Nanobody variants on a helical surface of YmcA

The surface that this nanobody covered on YmcA, a cell fate regulator from Kurthia, was built from helices. It offered a patch of aliphatic and aromatic side chains, bordered by glutamines, lysines and acidic residues.

The target sequence: MPERFSNEDIKRKAQQIAAQIEQSEEVAFFKRAEAQLNNNKKVQKKIAEIKLLQKQAVNLQHYGKYAAQHEVEAKIDALQQEIDDMPIVDQFKGVHKDVNELLQLVAKTMADHLEK

The starting nanobody, a VHH of 121 residues: EVQLVESGGGLVQPGRSLTLSCAASGWTIRGTVMTWYRQAPGKQRELVAFITSGGTNLADSVKGRFTISRDNAKNSIYLQMNSLRPEDTALYYCAAGIALSERIPDHADYWGQGTQVTVSS

Modelled complex:
Amino acid sequence: MPERFSNEDIKRKAQQIAAQIEQSEEVAFFKRAEAQLNNNKKVQKKIAEIKLLQKQAVNLQHYGKYAAQHEVEAKIDALQQEIDDMPIVDQFKGVHKDVNELLQLVAKTMADHLEK
Amino acid sequence: EVQLVESGGGLVQPGRSLTLSCAASGWTIRGTVMTWYRQAPGKQRELVAFITSGGTNLADSVKGRFTISRDNAKNSIYLQMNSLRPEDTALYYCAAGIALSERIPDHADYWGQGTQVTVSS
């Protein structure tokens, strides 16, 4: 119905365009990278170990076993670093950042055009 | 039982402040990216802030007004919300993920149920 766009109409259109970009080839590539990461047995094993250690740390804290708690926490930190150092993880984070930056740029560009 | 529980929400007048808390039980938040999200009725979920071991990040819409912090001893994160506006009205909830879920909407290992913040005269 609108022949002229209000500020709210343009914001709504920007959200619609962002949703369409979310279904774009870049988002499809991100989803494939995410699936590769989720199927990576080394990454998933380390994540499962972290979750187990996170529960163990709380139990040790509950029983006042603070030295053992700190050892478990150090193991958590080391596993996180191993994950962060894996090339597949760097690739996944890079793709996610690119998609998020694109969506933010689209929203900002349309908002700036409207407000000018 | 593994949970994230938010608290501190409520009804406040514009210009006032609130502090939201998110407490974890059943596991330590050490080794996670902790994130605050908000969702108003009929709107998409919005990332508000996240905190990692390397620092914090805030959405442009709340920079200068909101602050996120972490207290590992209390196994909690906080969202300090100053200069509240009616458009900040939303269900606020926290999420936690192992490093891989950083900056990914809807991708977290643990989610809270949320606390309502309503900013109205």

All structures and outcomes here were computed, by comparing predicted interfaces, and none was measured. Numbering runs sequentially along each chain and follows no antibody scheme.

At the start, the binder's CDR1 set W27, T28 and R30 around target Q54, with R30 also forming salt bridges to target E73 and D77. From CDR3, I98 lay against target I47 and I50, L100 against L37 and V89, and I104 against F92 and H96, while D109 paired with target K51. Each candidate was made from, and compared with, the best design up to that point, the working design.

Predicted binding strength for the I98D candidate, edited in CDR3, was higher than for the starting design. The aspartate kept the isoleucine's contact with target I47 but gave up I50, and the binder shifted on the target. Binder T32 gained a hydrogen bond to target Q54 and binder L100 reached target V43, while binder T28 lost a hydrogen bond to Q54 and binder D109 stopped packing against target K51. A carboxylate is an odd partner for isoleucines, so the benefit probably came from the overall repositioning. This candidate became the working design.

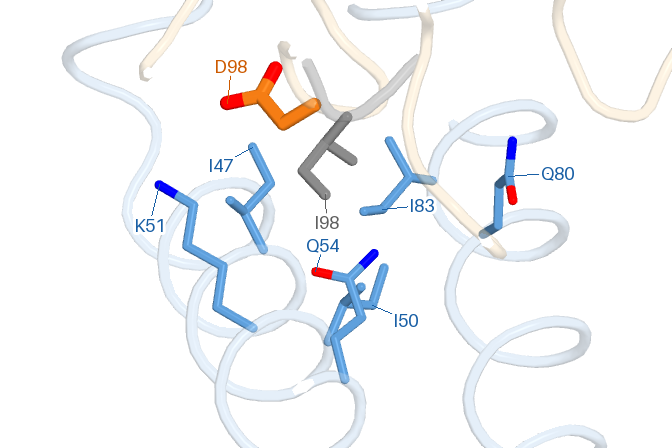
Binder edit I98D, with the old side chain in gray, the new one in orange, and target residues including I47, I50, K51 and Q54 in blue. Throughout, dashed lines are the polar contacts of just the one model drawn; the text follows the consensus of the predictions, so the two can differ.

With G31T in CDR1 and D106Q in CDR3, the computed affinity fell sharply. Binder G31 had sat just within reach of target I50, Q54, I76 and Q80, whereas binder D106 had no consistent partner. The candidate could not be placed reliably on the target. A branched threonine may not fit where glycine approached the helices, though the paired edits left the blame unassigned. Neither was kept.

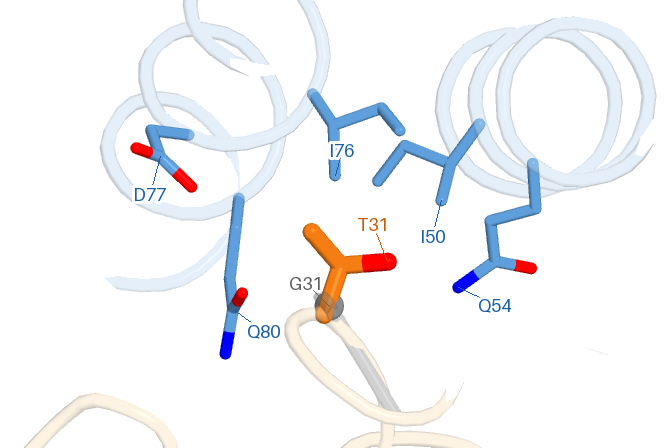
G31T near target I50, Q54, I76 and Q80, with the variant superposed on the earlier design's pose.

The I104R edit in CDR3 was neutral for predicted binding. In the shifted pose of the working design, the isoleucine lay against target F30, E34 and L37. Arginine kept the contact with E34 and exchanged the others for a hydrogen bond to target N38. The polar gain plausibly offset the lost hydrophobic packing, and the working design stayed as it was.

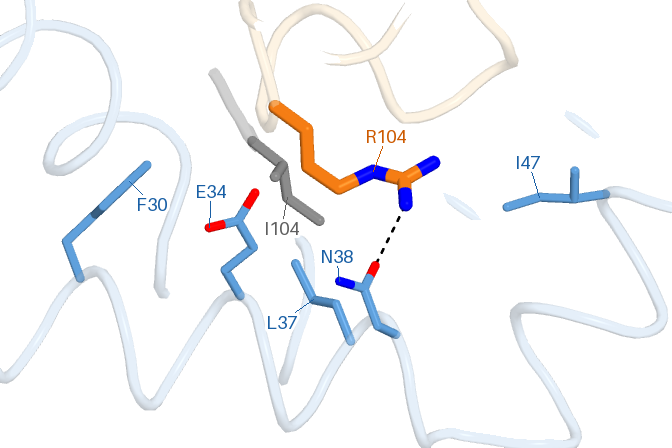
I104R beside target F30, E34, L37 and N38.

As for P105Q, one position along CDR3, the nanobody was predicted to bind about as well as before. Proline had rested on target H96, while glutamine found no lasting contact, and binder T28 also slipped off target A57. Apparently neither those contacts nor the rigid proline ring contributed much. The edit was not carried forward.

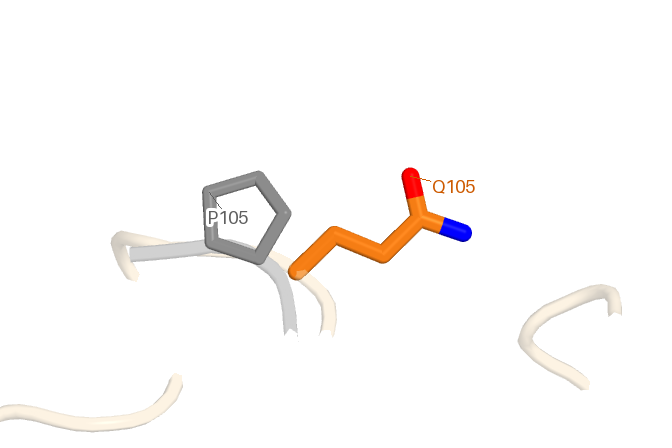
P105Q, with the old binder superposed on the new pose.

Modelled binding for the A99N candidate, also in CDR3, was weaker than for the working design. The alanine had packed against target I83. Asparagine instead lay against target Q80 and hydrogen bonded to it, and the neighbouring binder L100 lost target V43. An amide must shed water to make such a bond, which may have been a poor return for the nonpolar packing it displaced. Alanine stayed.

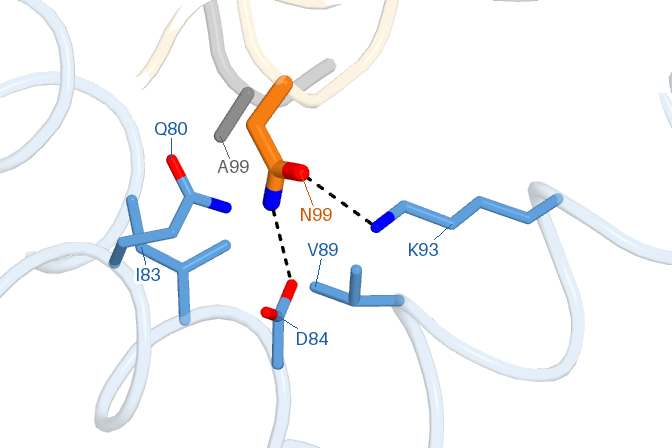
A99N among target Q80, I83, D84 and V89.

With R30K in CDR1, the expected affinity dropped steeply. Lysine preserved the backbone hydrogen bond to target Q54, the packing against E73 and the salt bridge with D77, but the salt bridge with E73 disappeared and the binder moved. Arginine's broad guanidinium group can span acidic residues a helical turn apart more readily than lysine's amine can. Positive charge alone thus seemed insufficient here, and arginine was retained.

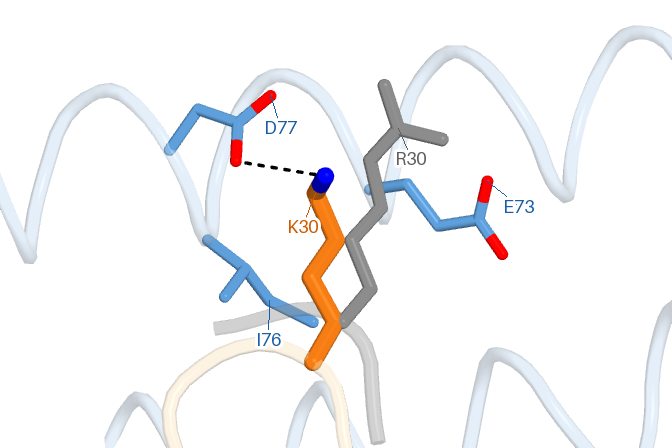
R30K facing target E73, I76 and D77.

The pair of T28S in CDR1 and S101D in CDR3 hurt predicted binding. Serine at binder position 28 held on to target Q54, including the bond between their backbones, but without threonine's methyl group it no longer touched target A57. Binder position 101 had no stable contact as either residue. Since the A57 contact had vanished harmlessly with P105Q, the contacts did not fully explain this result. Both edits were dropped.

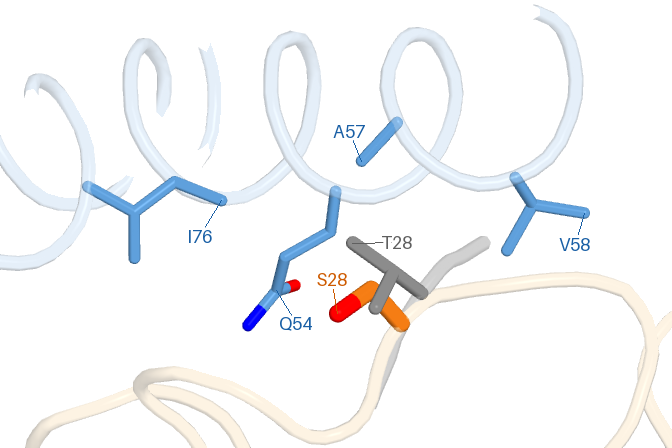
T28S next to target Q54, A57 and V58.

As for N57Q in CDR2, the binder ended up with much the same computed affinity. Asparagine had made no regular contact, and the longer glutamine only grazed target K97. This looked like a rim position where either amide would serve, and the working design kept asparagine.

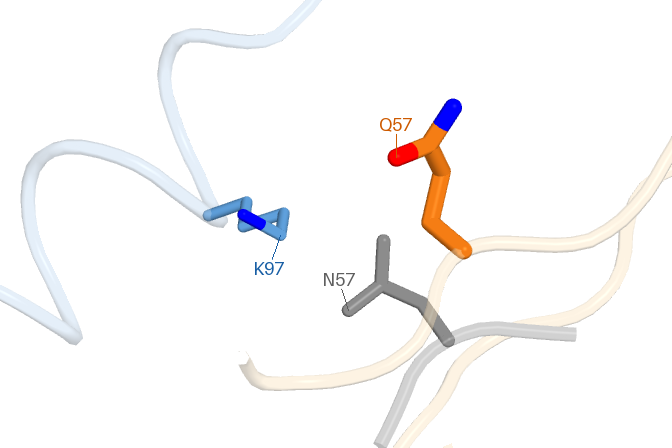
N57Q and target K97.

Predicted binding strength for the E102S candidate, in CDR3, was lower than for the working design. Glutamate and serine each merely brushed target H96, so the contacts offered no explanation. An effect on the loop's shape or charge balance was possible but unproven. Glutamate remained.

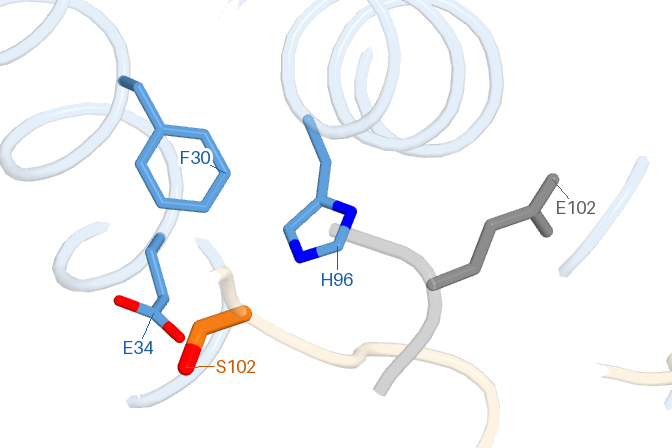
E102S near target F30, E34 and H96, with the old binder superposed on the new pose.

With W27F in CDR1, the modelled affinity stayed about where it was. Tryptophan had covered target Q54 and K55, whereas the smaller phenylalanine covered only Q54, and binder T32 lost its hydrogen bond to that glutamine. Either aromatic ring seemed adequate, and the T32 bond appeared dispensable in this setting. The edit was not adopted.

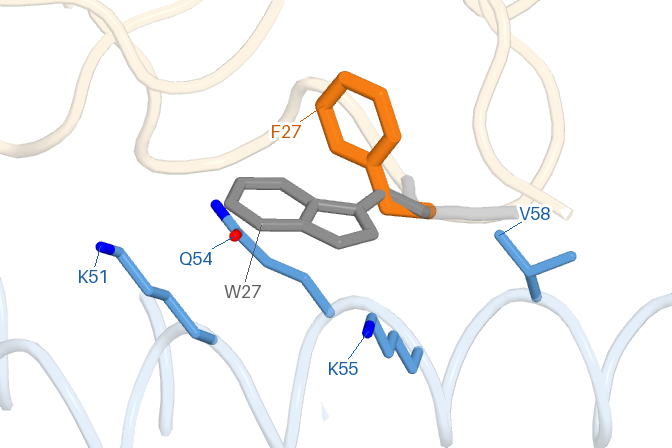
W27F alongside target K51, Q54, K55 and V58.

The S53G edit in CDR2 made little difference to predicted binding. Removing the serine side chain removed its hydrogen bond to target Q80, and glycine made no persistent contact in its place. Hydrogen bonds that water can replace are often worth little, which may have been the case here. Serine stayed in the working design.

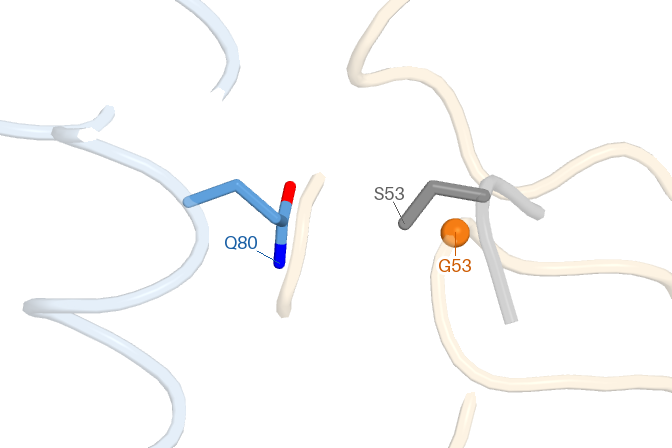
S53G and target Q80.

As for L100I in CDR3, the nanobody was predicted to bind better. Leucine had touched target L37, V43 and I47. Isoleucine let go of V43 but kept L37 and I47, and added target I83, V89 and F92. The backbone of binder A99 also gained a hydrogen bond to target Q80, while binder T28 lost target A57. Because the side chains are isomers, the gain probably reflected shape, with branching nearer the backbone fitting this hydrophobic patch more fully. L100I joined I98D in the working design.

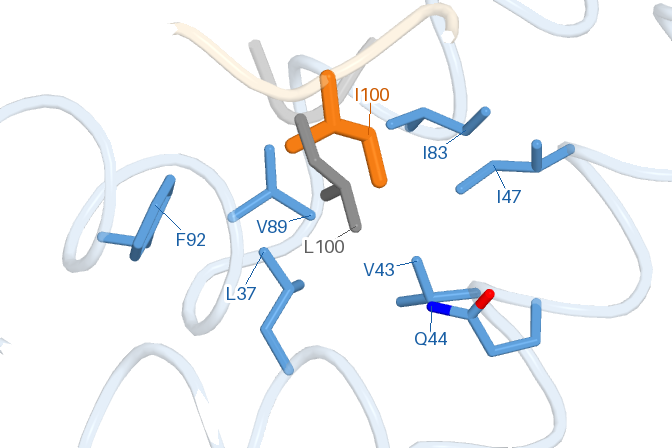
L100I among target L37, V43, I47, I83, V89 and F92.

Computed binding for the candidate combining T52D in CDR2 with I104R in CDR3 was stronger than for the working design. Binder position 52 had no settled contact before or after. Binder I104 had by now lost its own steady contacts, so arginine could hydrogen bond to target N38 without sacrificing packing. Meanwhile binder R103 gained a salt bridge with target E34, and binder D109 lost its bridge to K51. The changed surroundings might explain the contrast with the earlier, neutral I104R, but an indirect contribution from T52D could not be excluded. Both edits were carried forward.

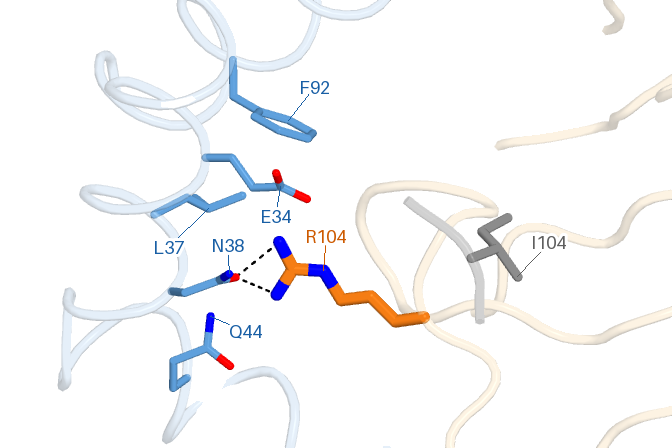
I104R near target E34, L37, N38 and F92.

With G31L in CDR1 and R104H in CDR3, the predicted affinity fell a long way. Binder G31 had still been skimming target I50, Q54, I76 and Q80, and binder R104 had been bonded to target N38. No trustworthy pose emerged from which to read new contacts. Histidine may have been too short to reach N38, but the similar result with the G31T pair made crowding at position 31 the likelier cause, although neither candidate isolated it. The working design was unchanged.

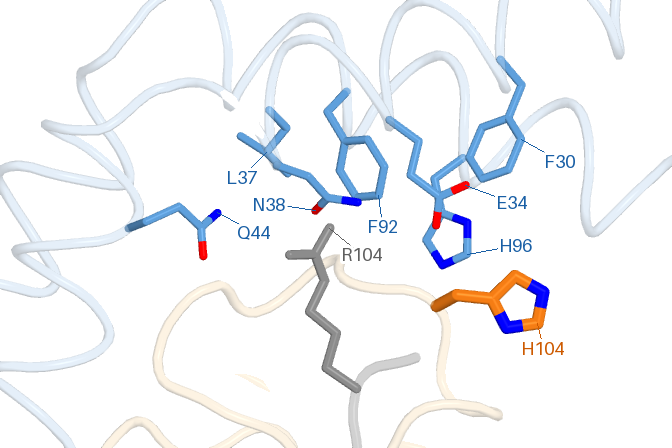
R104H near target E34, L37, N38 and F92, with the variant superposed on the earlier design's pose.

The A59T edit in CDR2 was neutral for modelled binding. Alanine and threonine alike made only glancing contact with target Q104, suggesting room to spare at this edge. Elsewhere, binder R103 stopped packing against target F30 and H96 at no evident cost. The edit was left out.

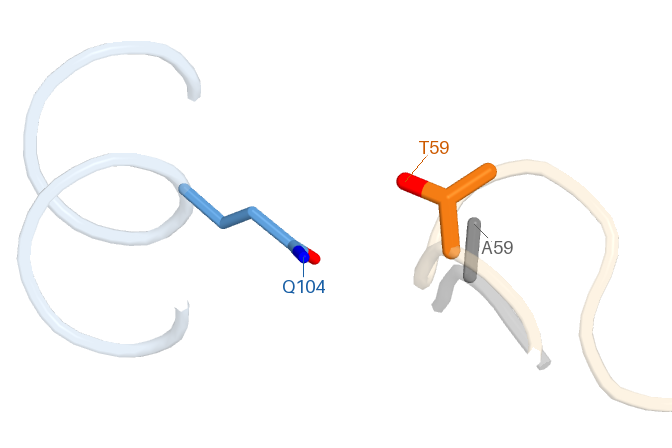
A59T and target Q104.

As for A99S with R103N, both in CDR3, the binder ended up with weaker predicted binding. Serine preserved the backbone hydrogen bond from binder position 99 to target Q80. Asparagine at 103 still touched target H96 but lost the arginine's packing against F30 and its salt bridge with E34, and a restored bridge from binder D109 to target K51 did not compensate. Losing the E34 pairing was a plausible cause, but so was added polarity at 99, given the result with A99N. Neither edit was kept.

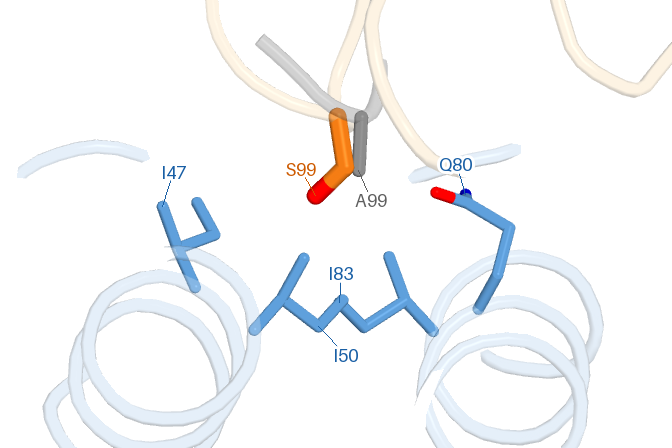
A99S among target I47, I50, Q80 and I83.

Expected binding strength for the I100P candidate, in CDR3, was far below that of the working design. Isoleucine had nestled among target L37, I47, I83, V89 and F92, whereas the proline variant had no dependable placement on the target. Proline has less reach than leucine or isoleucine, restricts the backbone and lacks an amide hydrogen, so it probably left the patch underfilled and may have distorted the loop. Isoleucine was retained.

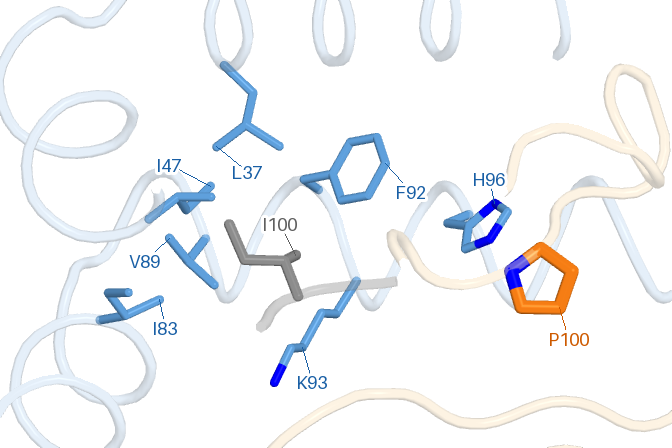
I100P among target L37, I47, I83, V89 and F92, with the variant superposed on the earlier design's pose.

The best design overall carried T52D, I98D, L100I and I104R. It was predicted to bind far better than the start, and its interface was modelled with confidence.

Its sequence: EVQLVESGGGLVQPGRSLTLSCAASGWTIRGTVMTWYRQAPGKQRELVAFIDSGGTNLADSVKGRFTISRDNAKNSIYLQMNSLRPEDTALYYCAAGDAISERRPDHADYWGQGTQVTVSS

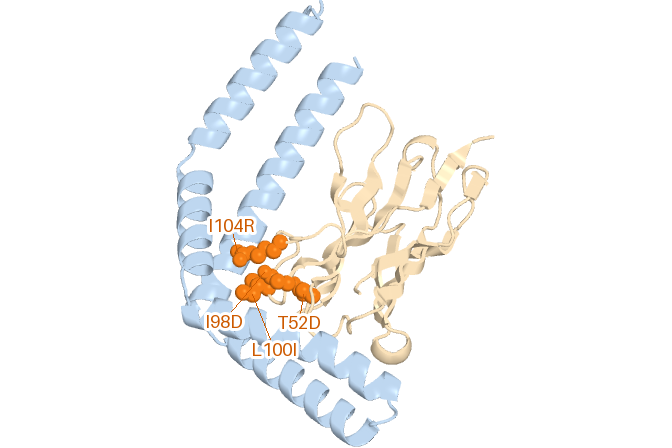
The whole final complex, with the target in pale blue, the binder in pale orange and the side chains that differ from the start as orange spheres.

Taken together, the predictions favored a binder anchored through both CDR3 and CDR1. At binder position 100 they favored a branched hydrophobic side chain, isoleucine over leucine, in the patch formed by target L37, I47, I83, V89 and F92. At binder position 30 they favored arginine spanning target E73 and D77, with the CDR1 backbone bonded to target Q54. Around these anchors, the binder did better with aspartate than isoleucine at 98, alanine than asparagine at 99, and glutamate than serine at 102. Arginines at 103 and 104, facing target E34 and N38, and aspartate at 52 also belonged to the preferred set, though their support came only from paired edits.

The clearest things to avoid were lysine at binder position 30, proline at 100 and, by inference, anything bulky in place of glycine at 31. The single edits tried at binder positions 27, 53, 57, 59 and 105 left predicted binding about the same, so these appeared to be the places where this target allowed some freedom.